The target is archaemetzincin from Methanotrichaceae.

Target sequence: MTTILLQPMGAVDVDLISFLHDELGSLFGAVEVRPEALIPEAARVPGRGQLAGGLVLSALPAPEGAEAVLGVIEEDLFVARTNFVFGLALGRKAMISLARLRQEFYGLPPNQGLLRERAKKEAVHELGHVFGLPHCPNAGCVMRFSRSIRETDFKSSRFCGRCLKTLESSGVLARS

Starting minibinder sequence: MEELLRALAKEQGLDLNFDPEKISDPEARELAREFIKARKSGKLEEFFAELRKEFPGLPIHLVIKLFILEILNAFGPNNQ

The two are predicted to dock like this:
Amino acid sequence: MTTILLQPMGAVDVDLISFLHDELGSLFGAVEVRPEALIPEAARVPGRGQLAGGLVLSALPAPEGAEAVLGVIEEDLFVARTNFVFGLALGRKAMISLARLRQEFYGLPPNQGLLRERAKKEAVHELGHVFGLPHCPNAGCVMRFSRSIRETDFKSSRFCGRCLKTLESSGVLARS
Amino acid sequence: MEELLRALAKEQGLDLNFDPEKISDPEARELAREFIKARKSGKLEEFFAELRKEFPGLPIHLVIKLFILEILNAFGPNNQ
């Protein structure tokens, strides 16, 4: 019955986790928030001040009876040949980083509403990959590839009609 | 190096004879092309040593595992 395990990695903003629980539950069905898990020490790359995203993703618990696990972490992530990533997914595991979604990263005053909107977009995007969606060419679709925070801000948090039809056939959406 | 690569790839489920041209993300595709070239020319140690520079302080087996995971991500449905 649980569709998504929501897994905080380290200490994560409790109000943001609660927001994601409600929003993802409305879209995908039952969400279970797991107790905080330790960030794997092996993923820390001291010379970069970032975490190796593949190692953090690998350390997420298996979803077991759920369809997916989504990790949420405050610290910044990267993969090879990138300066950073907002998130990543492989198999039934996904994760997002809040670090570059915060206005503070860009030297601006905090904005919780904007953080929530950005986190929802990235969470829905990575879970879309878990459920089999590729990147979408439609500029307003949450599955549009985004390389910068401006591109994330431009797209919506919703699937376009084509992506939505694909997900409906897979049975992972909450019944409407 | 080849033996360690094969063991880790088998453990993670990566077919080392993958076609890099099926990867849609251009940065991942280029990394995959460099790997294939290095493997064919017997220069895997040089390839992973260069990659390791992006992960200072990580032991080589974790760098190889990270490479494998990133290629697998590039071939998933999310990167078609």

All structures and binding effects described here are computed predictions, and none has been measured.

Trial 1. What does L72N, in the binder's fourth helix, do to the starting design?

Prediction: Computed affinity is essentially unchanged. Leu72 rests against the target's Leu90, and the polar asparagine does the same, so this contact seems not to demand a hydrophobic side chain. The starting design remains the best design so far.

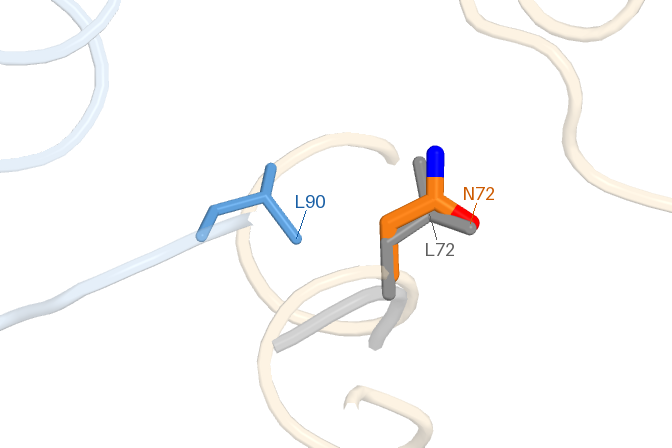
L72N beside the target's Leu90, with the old side chain in gray, the new one in orange and target residues in blue. The close-ups each come from a single predicted structure, whose polar contacts are dashed; the text follows the consensus of the predictions, so the two can differ.

Trial 2. How does the binder fare with F55L in its third helix?

Prediction: It is expected to be a much weaker binder. Phe55 nestles against the target's Ala52, Phe78 and Ala80, whereas the leucine variant cannot be placed reliably on the target. Leucine is also hydrophobic, but probably cannot replace the broad, flat aromatic ring. Phe55 stays.

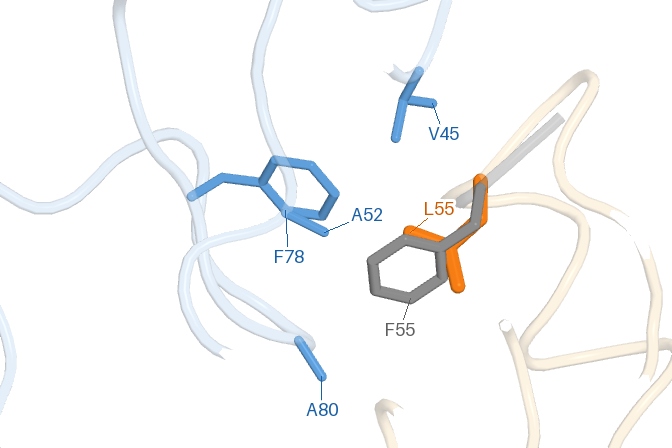
F55L with the target's Val45, Ala52, Phe78 and Ala80.

Trial 3. What follows from E70I in the fourth helix?

Prediction: Modelled affinity falls. The binder's Glu70 lies against the target's Val79 and Ala80 and hydrogen bonds to the Ala80 backbone. An isoleucine side chain cannot form that bond, a plausible cause of the loss, although the variant's binding geometry is uncertain. The mutation is dropped.

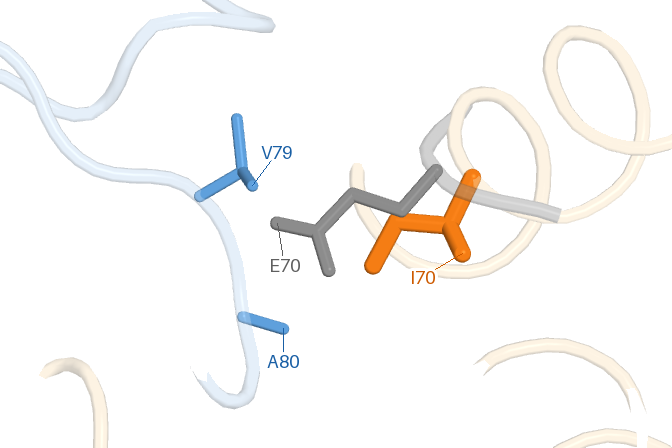
E70I next to the target's Val79 and Ala80.

Trial 4. Does Q80V, at the binder's C-terminus, make a difference?

Prediction: The computed effect is about neutral. Gln80 only grazes the target's Pro134, while valine meets the target's Val85 and Phe145 and makes a backbone hydrogen bond to its His135. The binder's Leu62 and Asn78 also gain contacts with the target's Ala42 and His135, respectively. These additions bring no clear benefit, perhaps because a chain end is mobile, and Gln80 is retained.

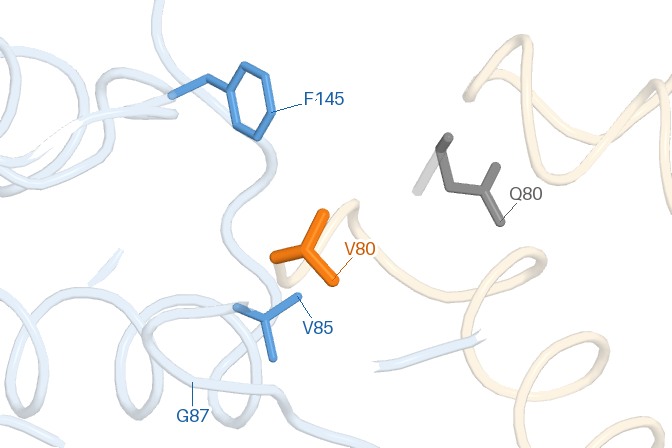
Q80V near the target's Val85, Gly87 and Phe145, with the old binder laid onto the new pose.

Trial 5. What happens when L69R puts a positive charge on the fourth helix?

Prediction: Computed affinity falls sharply. The binder's Leu69 sits against Gly54 in a target helix, where the lack of a side chain allows a close approach. The arginine variant has no dependable binding arrangement, and its long, charged side chain probably fits poorly into such close packing. It is set aside.

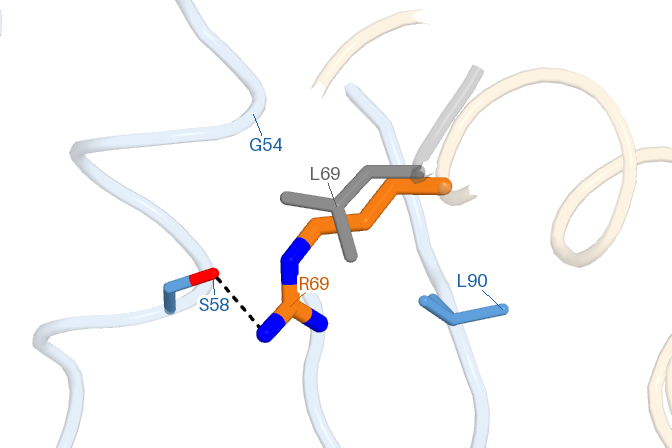
L69R with the target's Gly54, Ser58 and Leu90.

Trial 6. What is the combined effect of E70I in the fourth helix and N78V in the binder's tail?

Prediction: The predicted effect is strongly negative. The mutations remove Glu70, which hydrogen bonds to the target's Ala80 backbone, and Asn78, which hydrogen bonds to the target's Ala89 backbone and touches its His129. Where the variant sits is unclear. Since it fares worse than E70I alone, N78V appears to add harm in this background, possibly by removing another polar anchor. Neither mutation is kept.

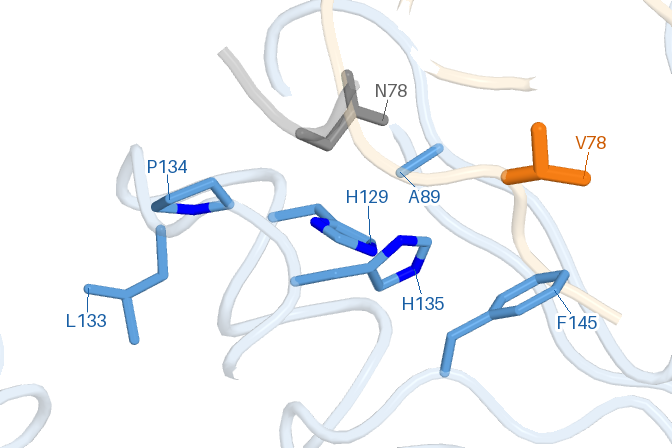
N78V near the target's Ala89, His129 and His135, with the variant laid onto the earlier design's pose.

Trial 7. How does P56M, in the loop after the binder's third helix, affect binding?

Prediction: Expected affinity holds about level. Pro56 contacts the target's Val45, and methionine keeps that contact while reaching Gly47 and Arg48 in the same target loop. The cost of ordering a flexible side chain may offset the added contact. Pro56 is left in place.

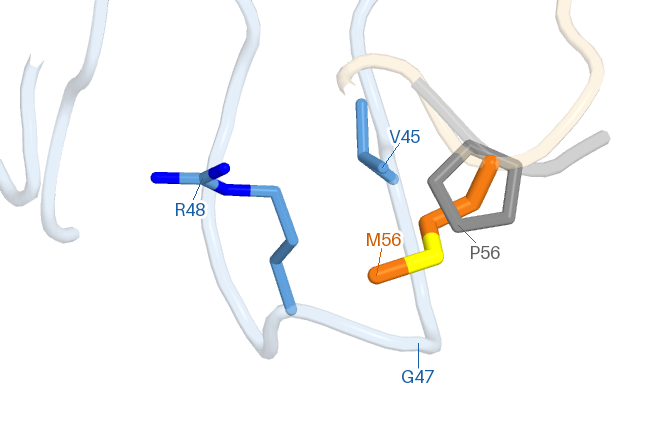
P56M alongside the target's Val45, Gly47 and Arg48.

Trial 8. What comes of L69I, which exchanges leucine for its isomer in the fourth helix?

Prediction: Modelled affinity rises. Like leucine, the binder's Ile69 covers the target's Gly54, but it also reaches the target's Ser58 and Leu90. Branching closer to the backbone seems to fit this surface better, while keeping the compact, nonpolar character that arginine lacks. The L69I variant becomes the best design so far.

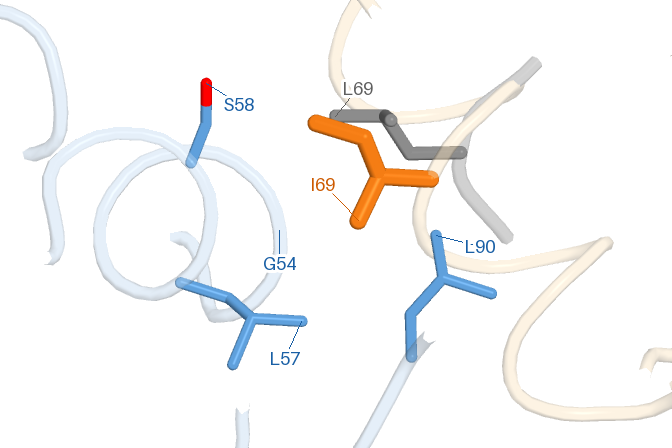
L69I among the target's Gly54, Leu57, Ser58 and Leu90.

Trial 9. With Ile69 in place, what does E54H do in the binder's third helix?

Prediction: The variant is expected to be a far weaker binder. Glu54 lies along the target's Arg81, forming a salt bridge with its side chain and a hydrogen bond with its backbone. No trustworthy placement emerges with histidine, which has no negative charge and probably cannot reproduce this grip. Glu54 is kept.

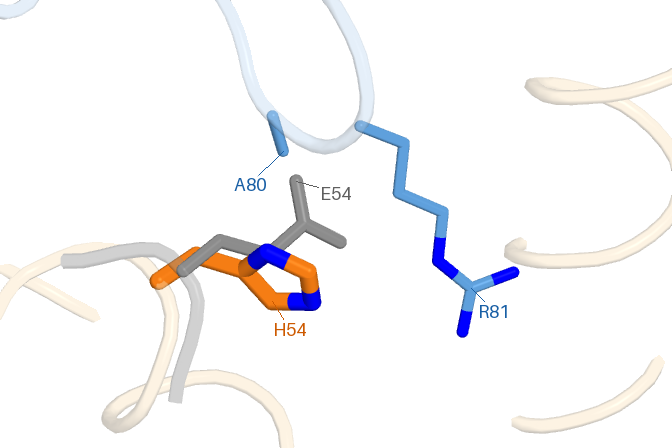
E54H beside the target's Ala80 and Arg81.

Trial 10. How does the binder respond to F55I, one position further along?

Prediction: Computed affinity falls steeply. The ring that meets the target's Ala52, Phe78 and Ala80 is gone, and the modelled complex is too uncertain to show what isoleucine touches. Together with F55L, this suggests that smaller aliphatic side chains cannot fill the site. The binder keeps Phe55.

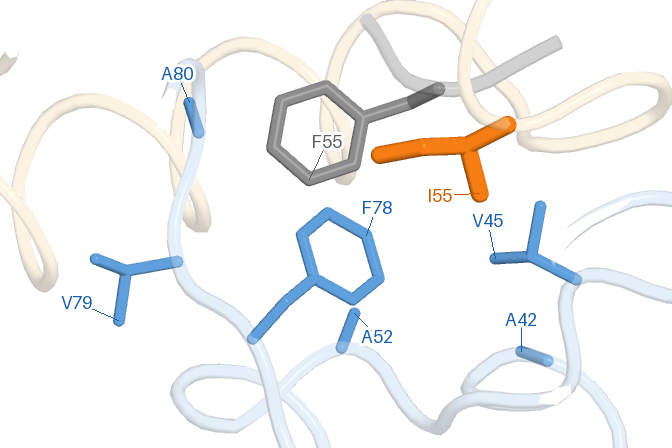
F55I with target residues including Ala52, Phe78 and Ala80.

Trial 11. What is the effect of L58P, in the loop leading to the binder's fourth helix?

Prediction: The predicted effect is negative. Leu58 leans on the target's Val45, whereas proline touches the target's Leu55 instead. The binder also loses packing between its Glu54 and the target's Arg81, and between its Lys65 and the target's Leu55. Proline restricts the backbone and may reshape the loop enough to disturb both flanking helices. It is not carried forward.

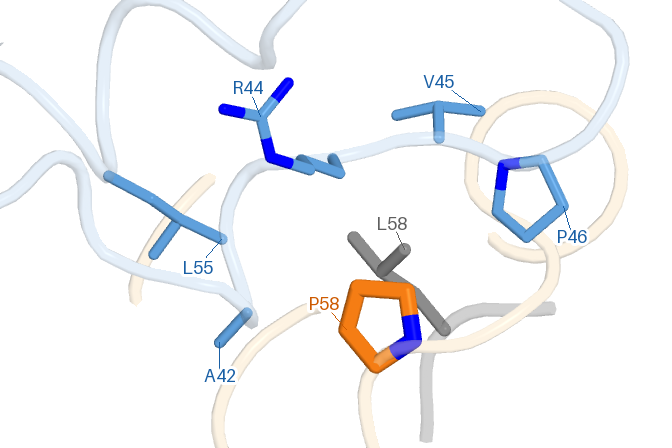
L58P near the target's Ala42, Val45 and Leu55.

Trial 12. What does S24E do in the loop before the binder's second helix?

Prediction: This variant is expected to be a stronger binder. Ser24 hardly reaches the target's His135, while the longer glutamate lies against it and forms a hydrogen bond, which likely accounts for the gain. Elsewhere, the binder's Pro77 picks up the target's Pro134, and the binder's Leu58 leaves the target's Val45. S24E joins L69I in the best design so far.

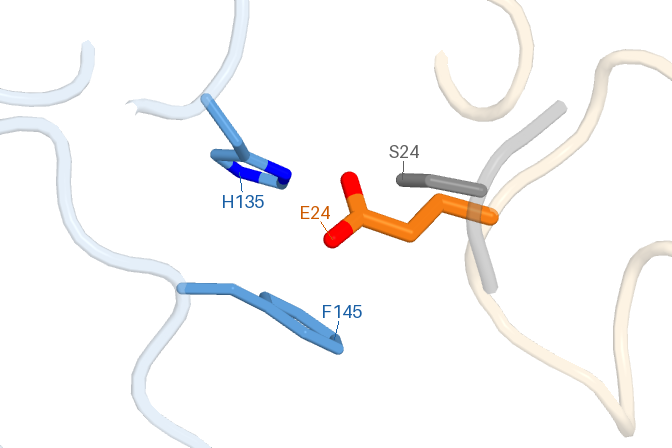
S24E with the target's His135 and Phe145.

Trial 13. How does N78W, in the binder's tail, change the picture?

Prediction: Modelled affinity falls. In the best design so far, Asn78 has no persistent partner, while tryptophan settles against the target's Leu133 and Pro134. Other contacts shift too: the binder's Leu66 gains the target's Ala52 and Gly54, its Glu70 trades packing and a hydrogen bond at the target's Gly54 for contact with Ala80, and its Leu14 loses the target's Leu90. The bulky ring may nudge the whole binder, but these mixed changes give no clear cause. Asn78 stays.

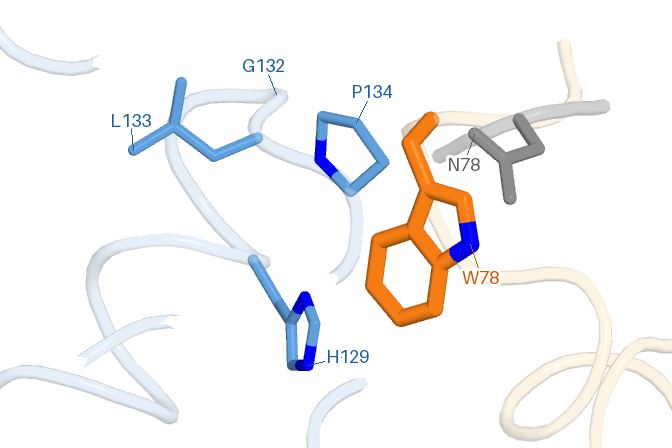
N78W beside the target's His129, Gly132, Leu133 and Pro134.

Trial 14. What results from pairing P56G, in the loop after the third helix, with F75L in the fourth helix?

Prediction: The predicted effect is positive. Binder position 56 only brushes the target's Val45 before and after, and position 75 has no lasting target contact in either form, so direct contacts do not explain the gain. Elsewhere, the binder's Asp25 gains the target's Phe145, and its Leu66 gains the target's Ala52 and Gly54. The binder's Leu14 and Glu54 lose packing with the target's Leu90 and Arg81, respectively, and its Glu70 loses a hydrogen bond to the target's Gly54 backbone. The binder may seat itself differently, but neither mutation can be credited alone. Both enter the best design so far.

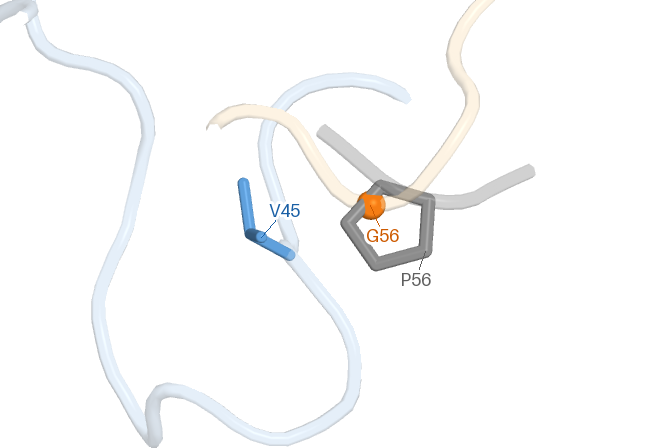
P56G near the target's Val45.

Trial 15. What happens when E54D shortens an acidic side chain in the third helix?

Prediction: A weaker binder is expected. Aspartate preserves the salt bridge to the target's Arg81 but loses the hydrogen bond that the binder's Glu54 makes to that residue's backbone. Alongside the larger loss with histidine, this suggests that both charge and reach matter. Glu54 remains.

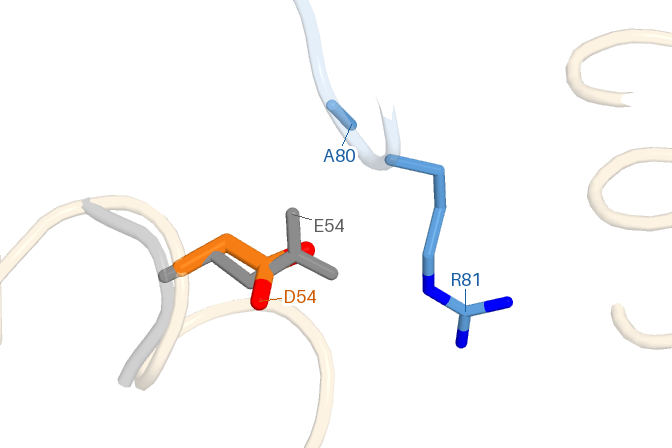
E54D with the target's Ala80 and Arg81.

Trial 16. How does E24L fare in the loop before the second helix?

Prediction: Computed affinity falls. The binder's Glu24 hydrogen bonds to the target's His135 and rests against its Phe145, whereas leucine holds no stable contact with the target. As both serine and leucine do worse than glutamate, the position seems to need length together with a polar tip. Glu24 is retained.

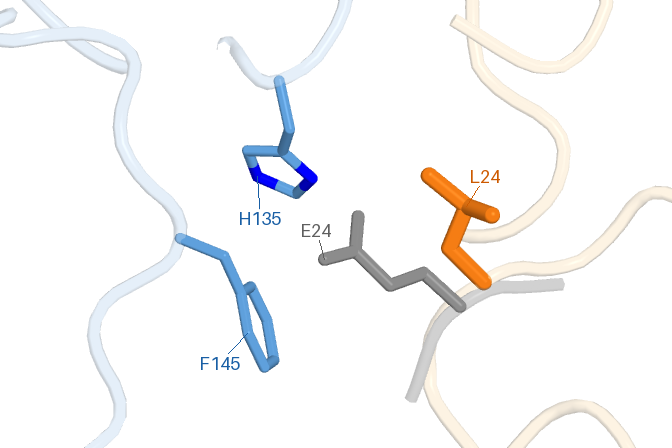
E24L next to the target's His135 and Phe145.

The best design overall comes from trial 14 and carries S24E, P56G, L69I and F75L. Its interface is modelled with confidence, and it is expected to be a much stronger binder than the starting design.

Final sequence: MEELLRALAKEQGLDLNFDPEKIEDPEARELAREFIKARKSGKLEEFFAELRKEFGGLPIHLVIKLFIIEILNALGPNNQ

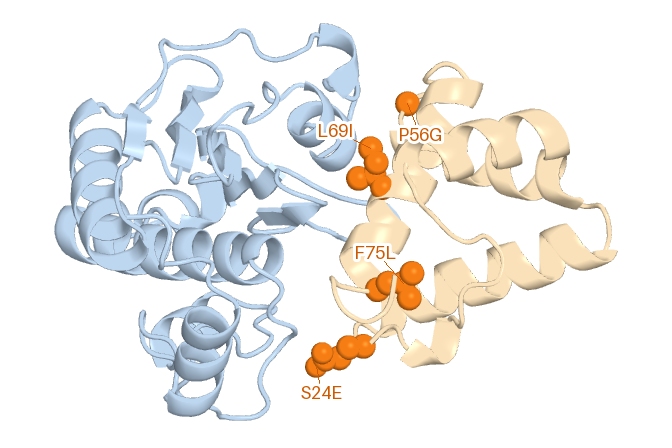
The whole final complex, with the target in pale blue, the binder in pale orange and side chains that differ from the start as orange spheres.

Against this target, the predictions favor a binder that grips the target loop from Phe78 to Arg81. That calls for an aromatic ring at binder position 55, a glutamate at 54 that reaches both the side chain and backbone of the target's Arg81, and a glutamate at 70 to hydrogen bond with the target's Ala80 backbone. They also favor compact hydrophobic packing over the target's Gly54, with isoleucine the best residue tried at binder position 69, and a long polar side chain, glutamate, at binder position 24 to meet the target's His135. The binder's Gly56 and Leu75 are favored as a pair, while its positions 72 and 80 tolerate the substitutions tried.

In the binder, the predictions argue against smaller aliphatic residues at 55, histidine or aspartate at 54, arginine at 69, proline at 58, and hydrophobic replacements at 24, 70 and 78. Extra contacts from a loop or tail do not by themselves raise predicted affinity, which appears to depend more on matching each side chain's shape, reach and polarity to its site.